The target is the phosphocarrier protein HPr.

Target sequence: MKSFDYVIKDPVGMHARPAAVLAKLVKESMTDVIITANGKSVDASQLMLVMGMGIKMGTKINVTIEGAKEEEAEEKLKEFFESRL

Starting nanobody, numbered sequentially along the chain: QVKLEESGGGLVQAGGSLRLSCAASGSTHSILRMGWFRQAPGKEREFVADINSFTGRTYYADSVKGRFTIYRDNYKNTVYLQMNSLKPEDTAVYYCNAKWVATGEEYWGQGTQVTVSS

This is the structural model for those sequences.
């Protein structure tokens, strides 16, 4: 299992465009990826569930990753958050 | 805190079937995955099967593939293990296990005995 925290920097928060990119990246990773924020945890591949979390600028999230390629997935997910959110 | 309660163990003849249940109670919304381990006398505890609570993805040990099926009741925090075509080598104490999201903290049940007679 891999796990990291991130504080959202994007002024709009987790809006539809980055949520859709995230969902695709998670599906392509072939790993189980769970986002925890605002007392909720959801499958990060599910765009509508991620959109429902109320993630705003300044929200601290956790990303939990489990699977055979979890190290590779963690690296790509960290890069995604740092570049897009 | 999460509490795990196993049930469904017992004595069965080779070729028979059993269904184990594990009910999770407490703060269960953060459970990443639930599953089963087993320990036979004089052996190390070994993985049997698990299911991811969010994705529904399942994983099986090679020794049980095609004979055992893990599934979850989506309305309850209960996980089931359907064990078919049981063999004497399946005799063990079966432990429910849960792993917490983010922290990876693990919780264990007290175990349920499965005995397969020839």
């Amino acid at each position: 299992m891999k796990s990291f925290d991130y504080v959202i920097k994007d002024p709009v928060g987790m809006h539809a465009r980055p949520a859709a990119v995230l969902a695709k990246l998670v599906k392509e990773s072939m790993t189980d990826v769970i986002i925890t924020a605002n007392g909720k945890s959801v499958d990060a591949s599910q765009l509508m569930l991620v959109m429902g979390m109320g993630i705003k600028m300044g929200t601290k999230i956790n990303v939990t990753i489990e699977g055979a390629k979890e190290e590779e997935a963690e690296e790509k997910l960290k890069e995604f958050f740092e570049s897009r959110l | 805190q999460v509490k795990l309660e196993e049930s469904g163990g017992g004595l069965v003849q080779a070729g028979g079937s059993l269904r184990l249940s594990c009910a999770a109670s407490g703060s269960t919304h953060s459970i990443l995955r639930m599953g089963w381990f087993r320990q036979a006398p004089g052996k190390e505890r070994e993985f049997v099967a698990d299911i991811n609570s969010f994705t529904g993805r399942t994983y099986y040990a090679d020794s049980v593939k095609g004979r055992f099926t893990i599934y979850r009741d989506n309305y309850k925090n209960t996980v089931y293990l359907q064990m078919n075509s049981l063999k004497p080598e399946d005799t063990a104490v079966y432990y429910c296990n849960a792993k917490w999201v983010a922290t990876g903290e693990e919780y264990w049940g007290q175990g349920t005995q499965v005995t397969v007679s020839s």

All structures and binding effects described here were computed, and none was measured.

The first variant made T55R and R57M in the binder's CDR2 and ranked far worse than the starting design. Both original residues had lain against the target's D32, T55 giving a hydrogen bond and R57 a salt bridge. The variant could not be docked reliably, so its contacts are unknown, but methionine has no charge with which to replace that bridge.

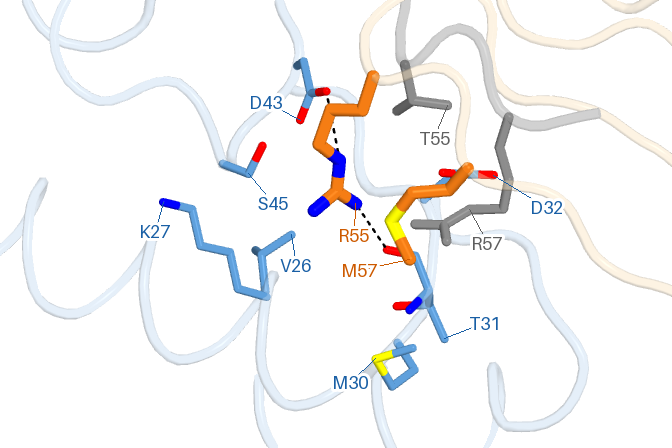
T55R and R57M near target T31, D32 and D43, with old side chains gray, new ones orange and target residues blue. The close-ups each come from a single predicted structure, whose polar contacts are dashed; only those that persist from model to model count as bonds in the text.

With A102T and G104M in CDR3, predicted affinity fell steeply. The binder's A102 had hydrogen-bonded through its backbone to target S3 and T64 and rested against N62, while G104 only grazed target M1. No dependable pose emerged to show which substitution was responsible.

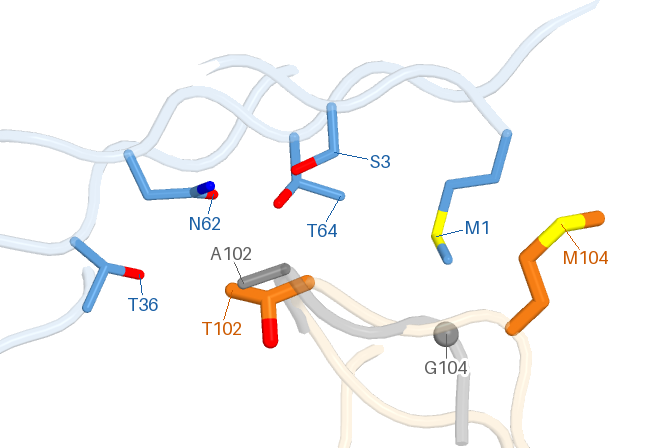
A102T and G104M with target M1, S3, N62 and T64.

T55S, Y59F and A102W together were strongly disfavored by the calculation. Around target D32, serine trimmed a methyl group from the binder's T55, and phenylalanine removed the hydrogen-bonding hydroxyl of Y59. Tryptophan added a large ring where CDR3 met the target's strands. The binding mode became uncertain, leaving these effects unseparated.

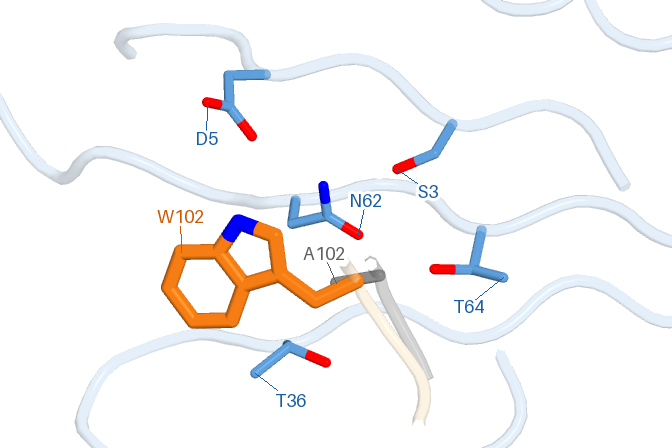
A102W with target S3, T36, N62 and T64.

The variant with R33H, F54W and V101W ranked much worse. The binder's R33, in CDR1, had formed a salt bridge with target E66, which a shorter, mostly neutral histidine would struggle to keep. F54 had covered target I34, S41 and V42, and V101 had touched I34 and T64. Tryptophans may have crowded this shared patch, though there was no trustworthy pose to confirm it.

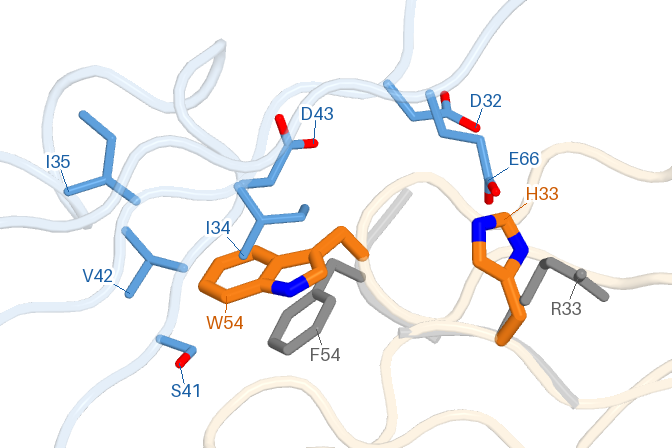
F54W and R33H, laid onto the earlier pose, with target I34, S41, V42 and E66.

A102I and G104A were expected to hurt binding. Isoleucine put a branched side chain beside the CDR3 backbone bonds to target S3 and T64, and alanine restricted a flexible glycine near target M1. Either might have disturbed the loop, but the complex was too uncertain to tell.

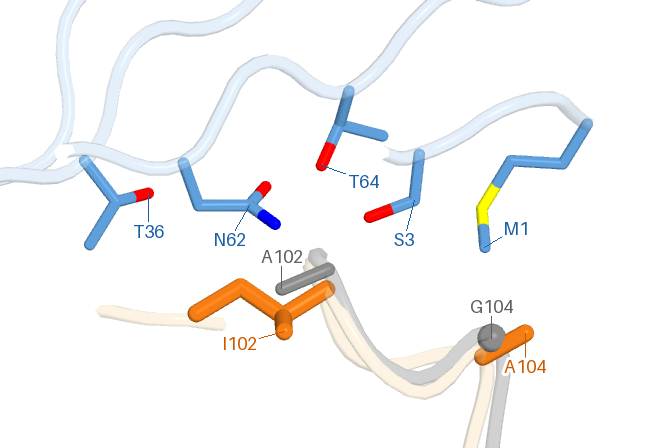
A102I and G104A with target M1, S3, N62 and T64.

The modelled interface deteriorated sharply with N52S and G104I. The binder's N52 had hydrogen-bonded to target D32, whereas G104 had contributed little direct contact. With no credible placement for the variant, the loss could not be pinned on the shorter serine or on the bulkier isoleucine.

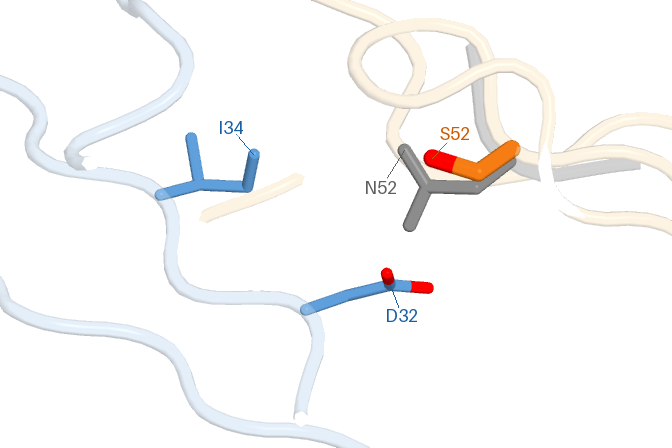
N52S with target D32 and I34.

K99H and V101L, both in CDR3, brought a large fall in predicted affinity. The binder's K99 had lain along target M1 and formed a salt bridge with E66, and V101 had sat on target I34 and T64. The pose was unresolved, but histidine plausibly gave up the charge pairing, while leucine changed the shape of the hydrophobic contact.

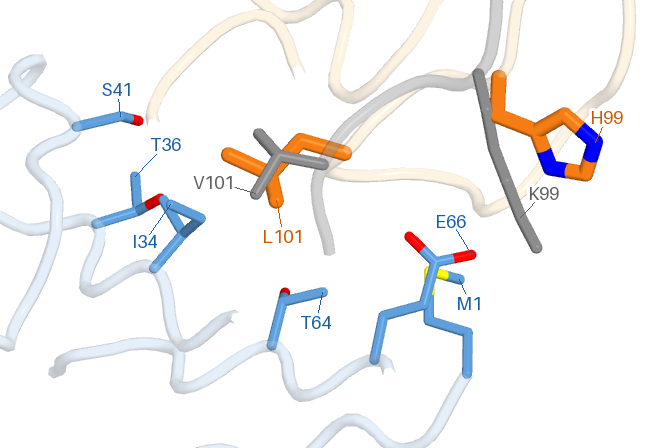
V101L and K99H with target M1, I34, T64 and E66.

The calculation heavily disfavored N52I with A102L. Isoleucine placed a hydrocarbon where the binder's asparagine had bonded to the charged target D32, and leucine placed another by the polar S3, N62 and T64. Such mismatches may have been costly, although no reliable complex was obtained.

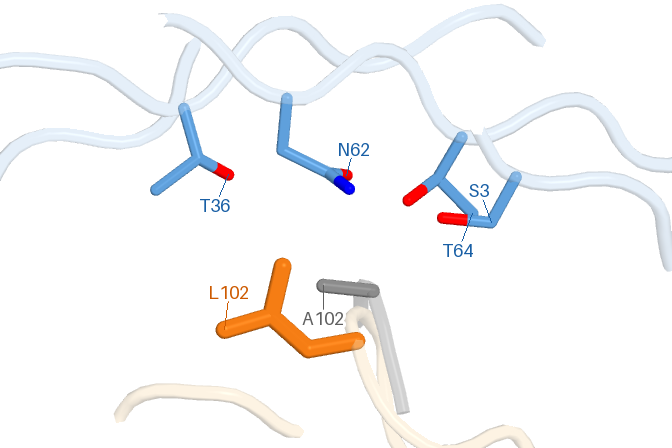
A102L with target S3, T36, N62 and T64.

T58I and Y59N in CDR2 ranked better, and this variant replaced the starting design as the incumbent. Binder position 58 had no persistent contact before or after. Position 59 lost its hydrogen bond to target D32, and the binder's N52 no longer nestled against that residue. These contacts did not explain the gain, but they showed that the tyrosine's bond was dispensable here.

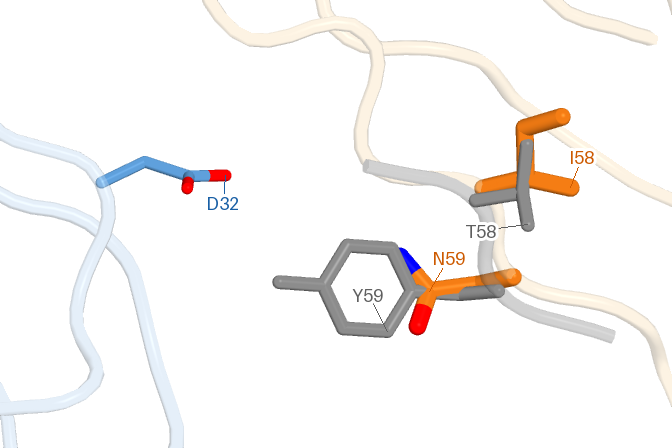
Y59N and T58I with target D32.

Adding R33W, R57W and A102G to the new incumbent was expected to hurt greatly. The binder's arginines had paired with target E66 and D32, and tryptophan could replace neither charge. Glycine may also have loosened the backbone that bonded to target S3 and T64. The variant found no convincing pose.

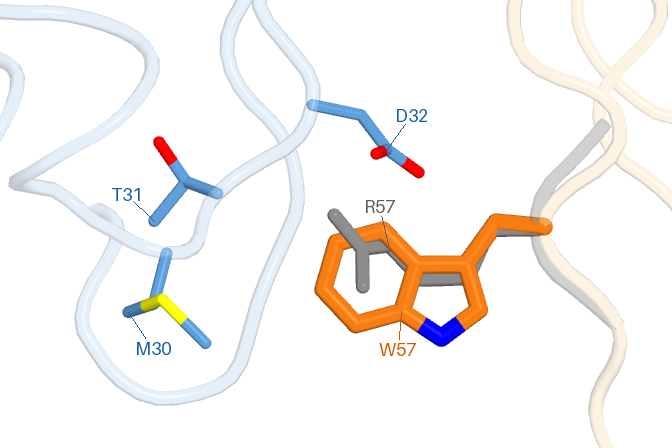
R57W, laid onto the earlier pose, with target M30, T31 and D32.

Predicted affinity fell with L32I and R33S in CDR1. The binder's L32 had only brushed the target in the incumbent, and isoleucine sat more firmly on target I34 and T64. Serine, however, hardly reached target E66, and the salt bridge from position 33 disappeared. The lost charge pair probably outweighed the closer packing.

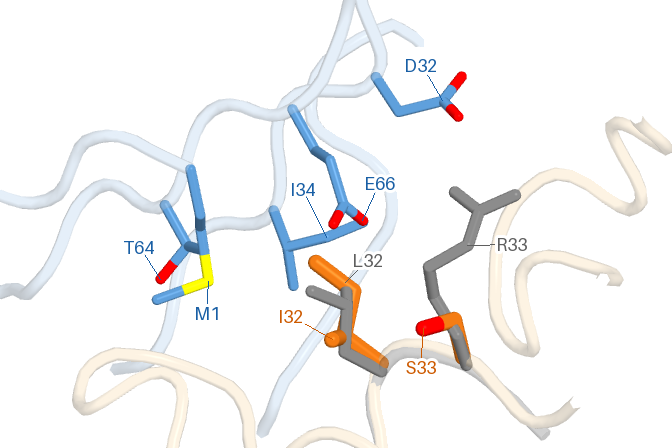
L32I and R33S with target M1, I34, T64 and E66.

L32K, T55R and G104M ranked far below the incumbent. Lysine brought a charge to a binder position near the nonpolar target M1 and I34, arginine replaced the compact threonine bonded to target D32, and methionine again took the place of G104. The docking was inconclusive, but simply adding positive charge near the target's acids had not been enough.

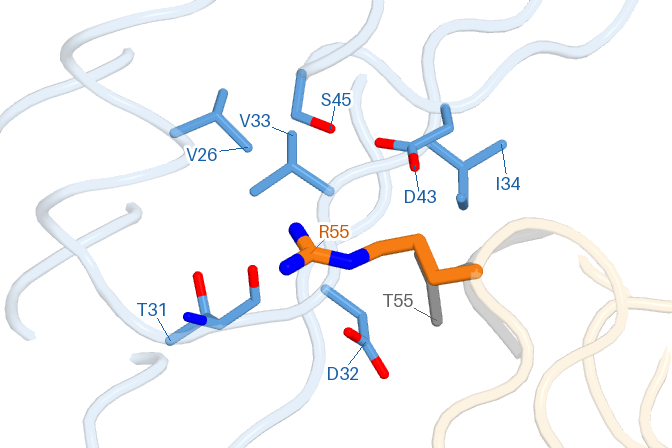
T55R, laid onto the earlier pose, with target T31, D32 and D43.

With R33K, V101I and A102R, the modelled interface improved, and the variant became the incumbent. The binder's K33 kept the salt bridge to target E66 and also lay closely against it. I101 retained the contacts with target I34 and T64. R102 preserved the backbone bonds to target S3 and T64 and the contact with N62, and extended to T36, while the binder's F54 lost touch with target V42. Arginine's long, flexible chain and polar tip may have suited this polar surface, though no substitution was tested alone.

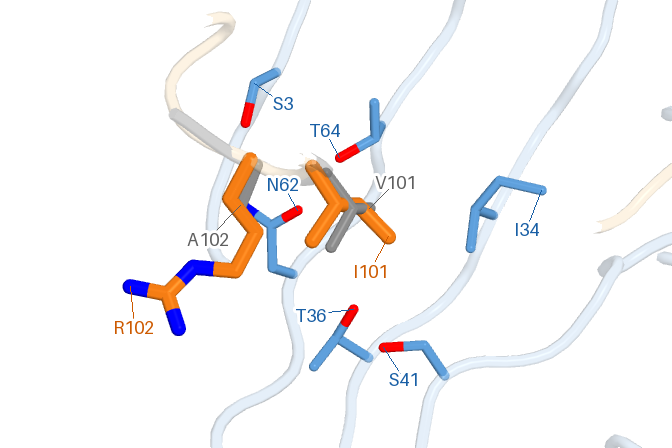
A102R and V101I with target S3, I34, T36, N62 and T64.

K33R, F54L and R102F were strongly disfavored. Arginine had already paired with target E66 in earlier designs, so suspicion fell more on the other substitutions. Leucine removed the binder's aromatic ring from target I34 and S41, and phenylalanine put a rigid, nonpolar ring by target T36 and N62. No firm pose was available to test this reading.

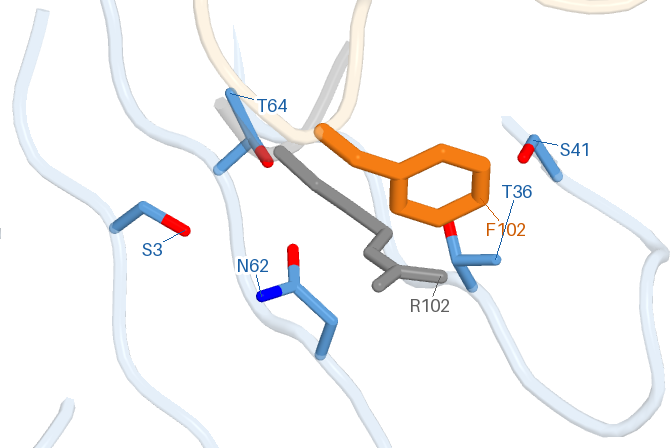
R102F with target S3, T36, N62 and T64.

T55Q, I101Q and T103S lowered predicted affinity markedly. The binder's T55 had bonded to target D32 and also touched D43, I101 had covered target I34 and T64, and T103 had merely skimmed target M1. The new arrangement was uncertain, but glutamine may have been too long at 55 and too polar at 101.

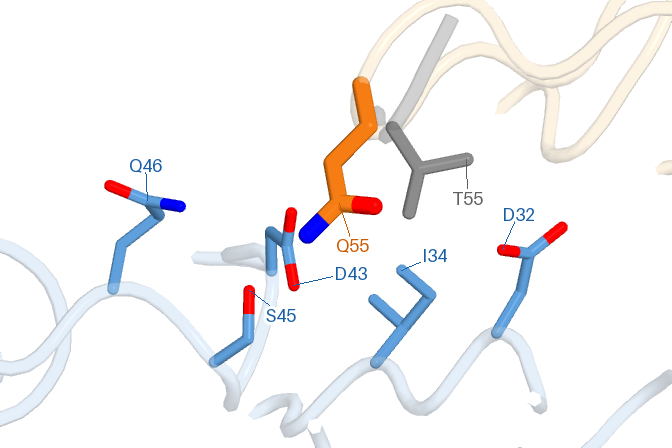
T55Q, laid onto the earlier pose, with target D32, I34 and D43.

N52G in CDR2 and W100L in CDR3 were favored by the calculation and carried forward. Glycine gave up the hydrogen bond to target D32, leucine touched target M1 as faintly as tryptophan had, and the binder's I101 lost contact with target T64. The contacts did not account for the improvement, which may have come from changes in loop shape.

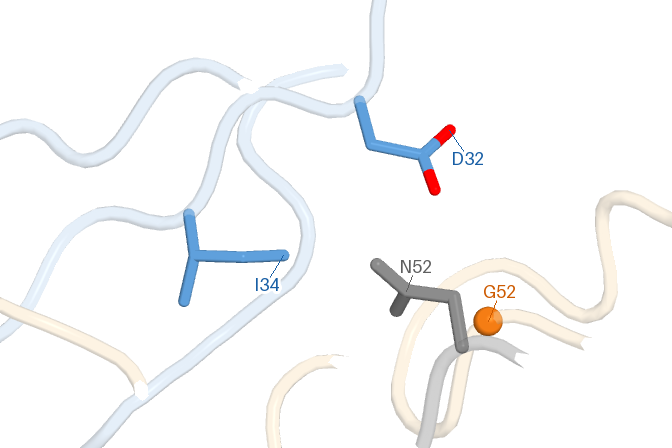
N52G with target D32 and I34.

This last incumbent was the best design overall. It carried R33K, N52G, T58I, Y59N, W100L, V101I and A102R, ranked far better than the start, and had a confidently predicted interface.

Final sequence: QVKLEESGGGLVQAGGSLRLSCAASGSTHSILKMGWFRQAPGKEREFVADIGSFTGRINYADSVKGRFTIYRDNYKNTVYLQMNSLKPEDTAVYYCNAKLIRTGEEYWGQGTQVTVSS

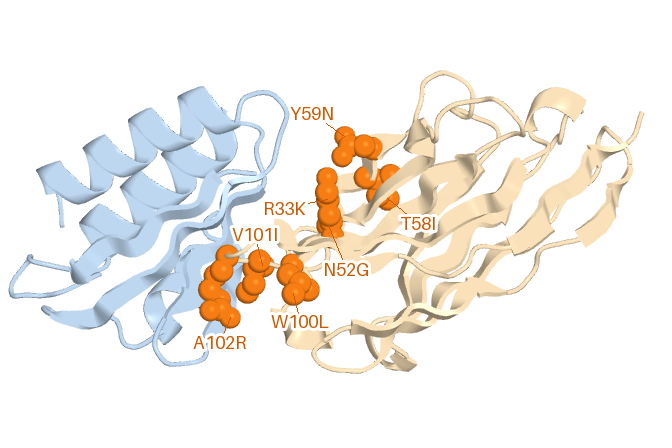
The final complex, with the target pale blue, the binder pale orange and side chains that differ from the start as orange spheres.

The predictions favored a binder that met the acids on HPr's strands with well-placed positive charges: K33 and K99 for target E66, and R57 for target D32, where it also bonded to the backbone of T31. The small, polar T55 added a hydrogen bond to target D32, whereas the bonds from binder positions 52 and 59 could be spared. Target I34 was best served by hydrophobic side chains, the binder's F54 and I101, while the binder's L32 rested on target M1, T64 and E66. At binder position 102, the favored designs kept the backbone bonds to target S3 and T64, and the best used arginine to reach T36 as well as N62.

The predictions disfavored variants that removed the charges at binder positions 33, 57 or 99, replaced F54, T55 or G104, made 101 polar, or put large hydrophobic side chains at 102. Because every variant combined substitutions, these warnings apply most securely to the combinations tried.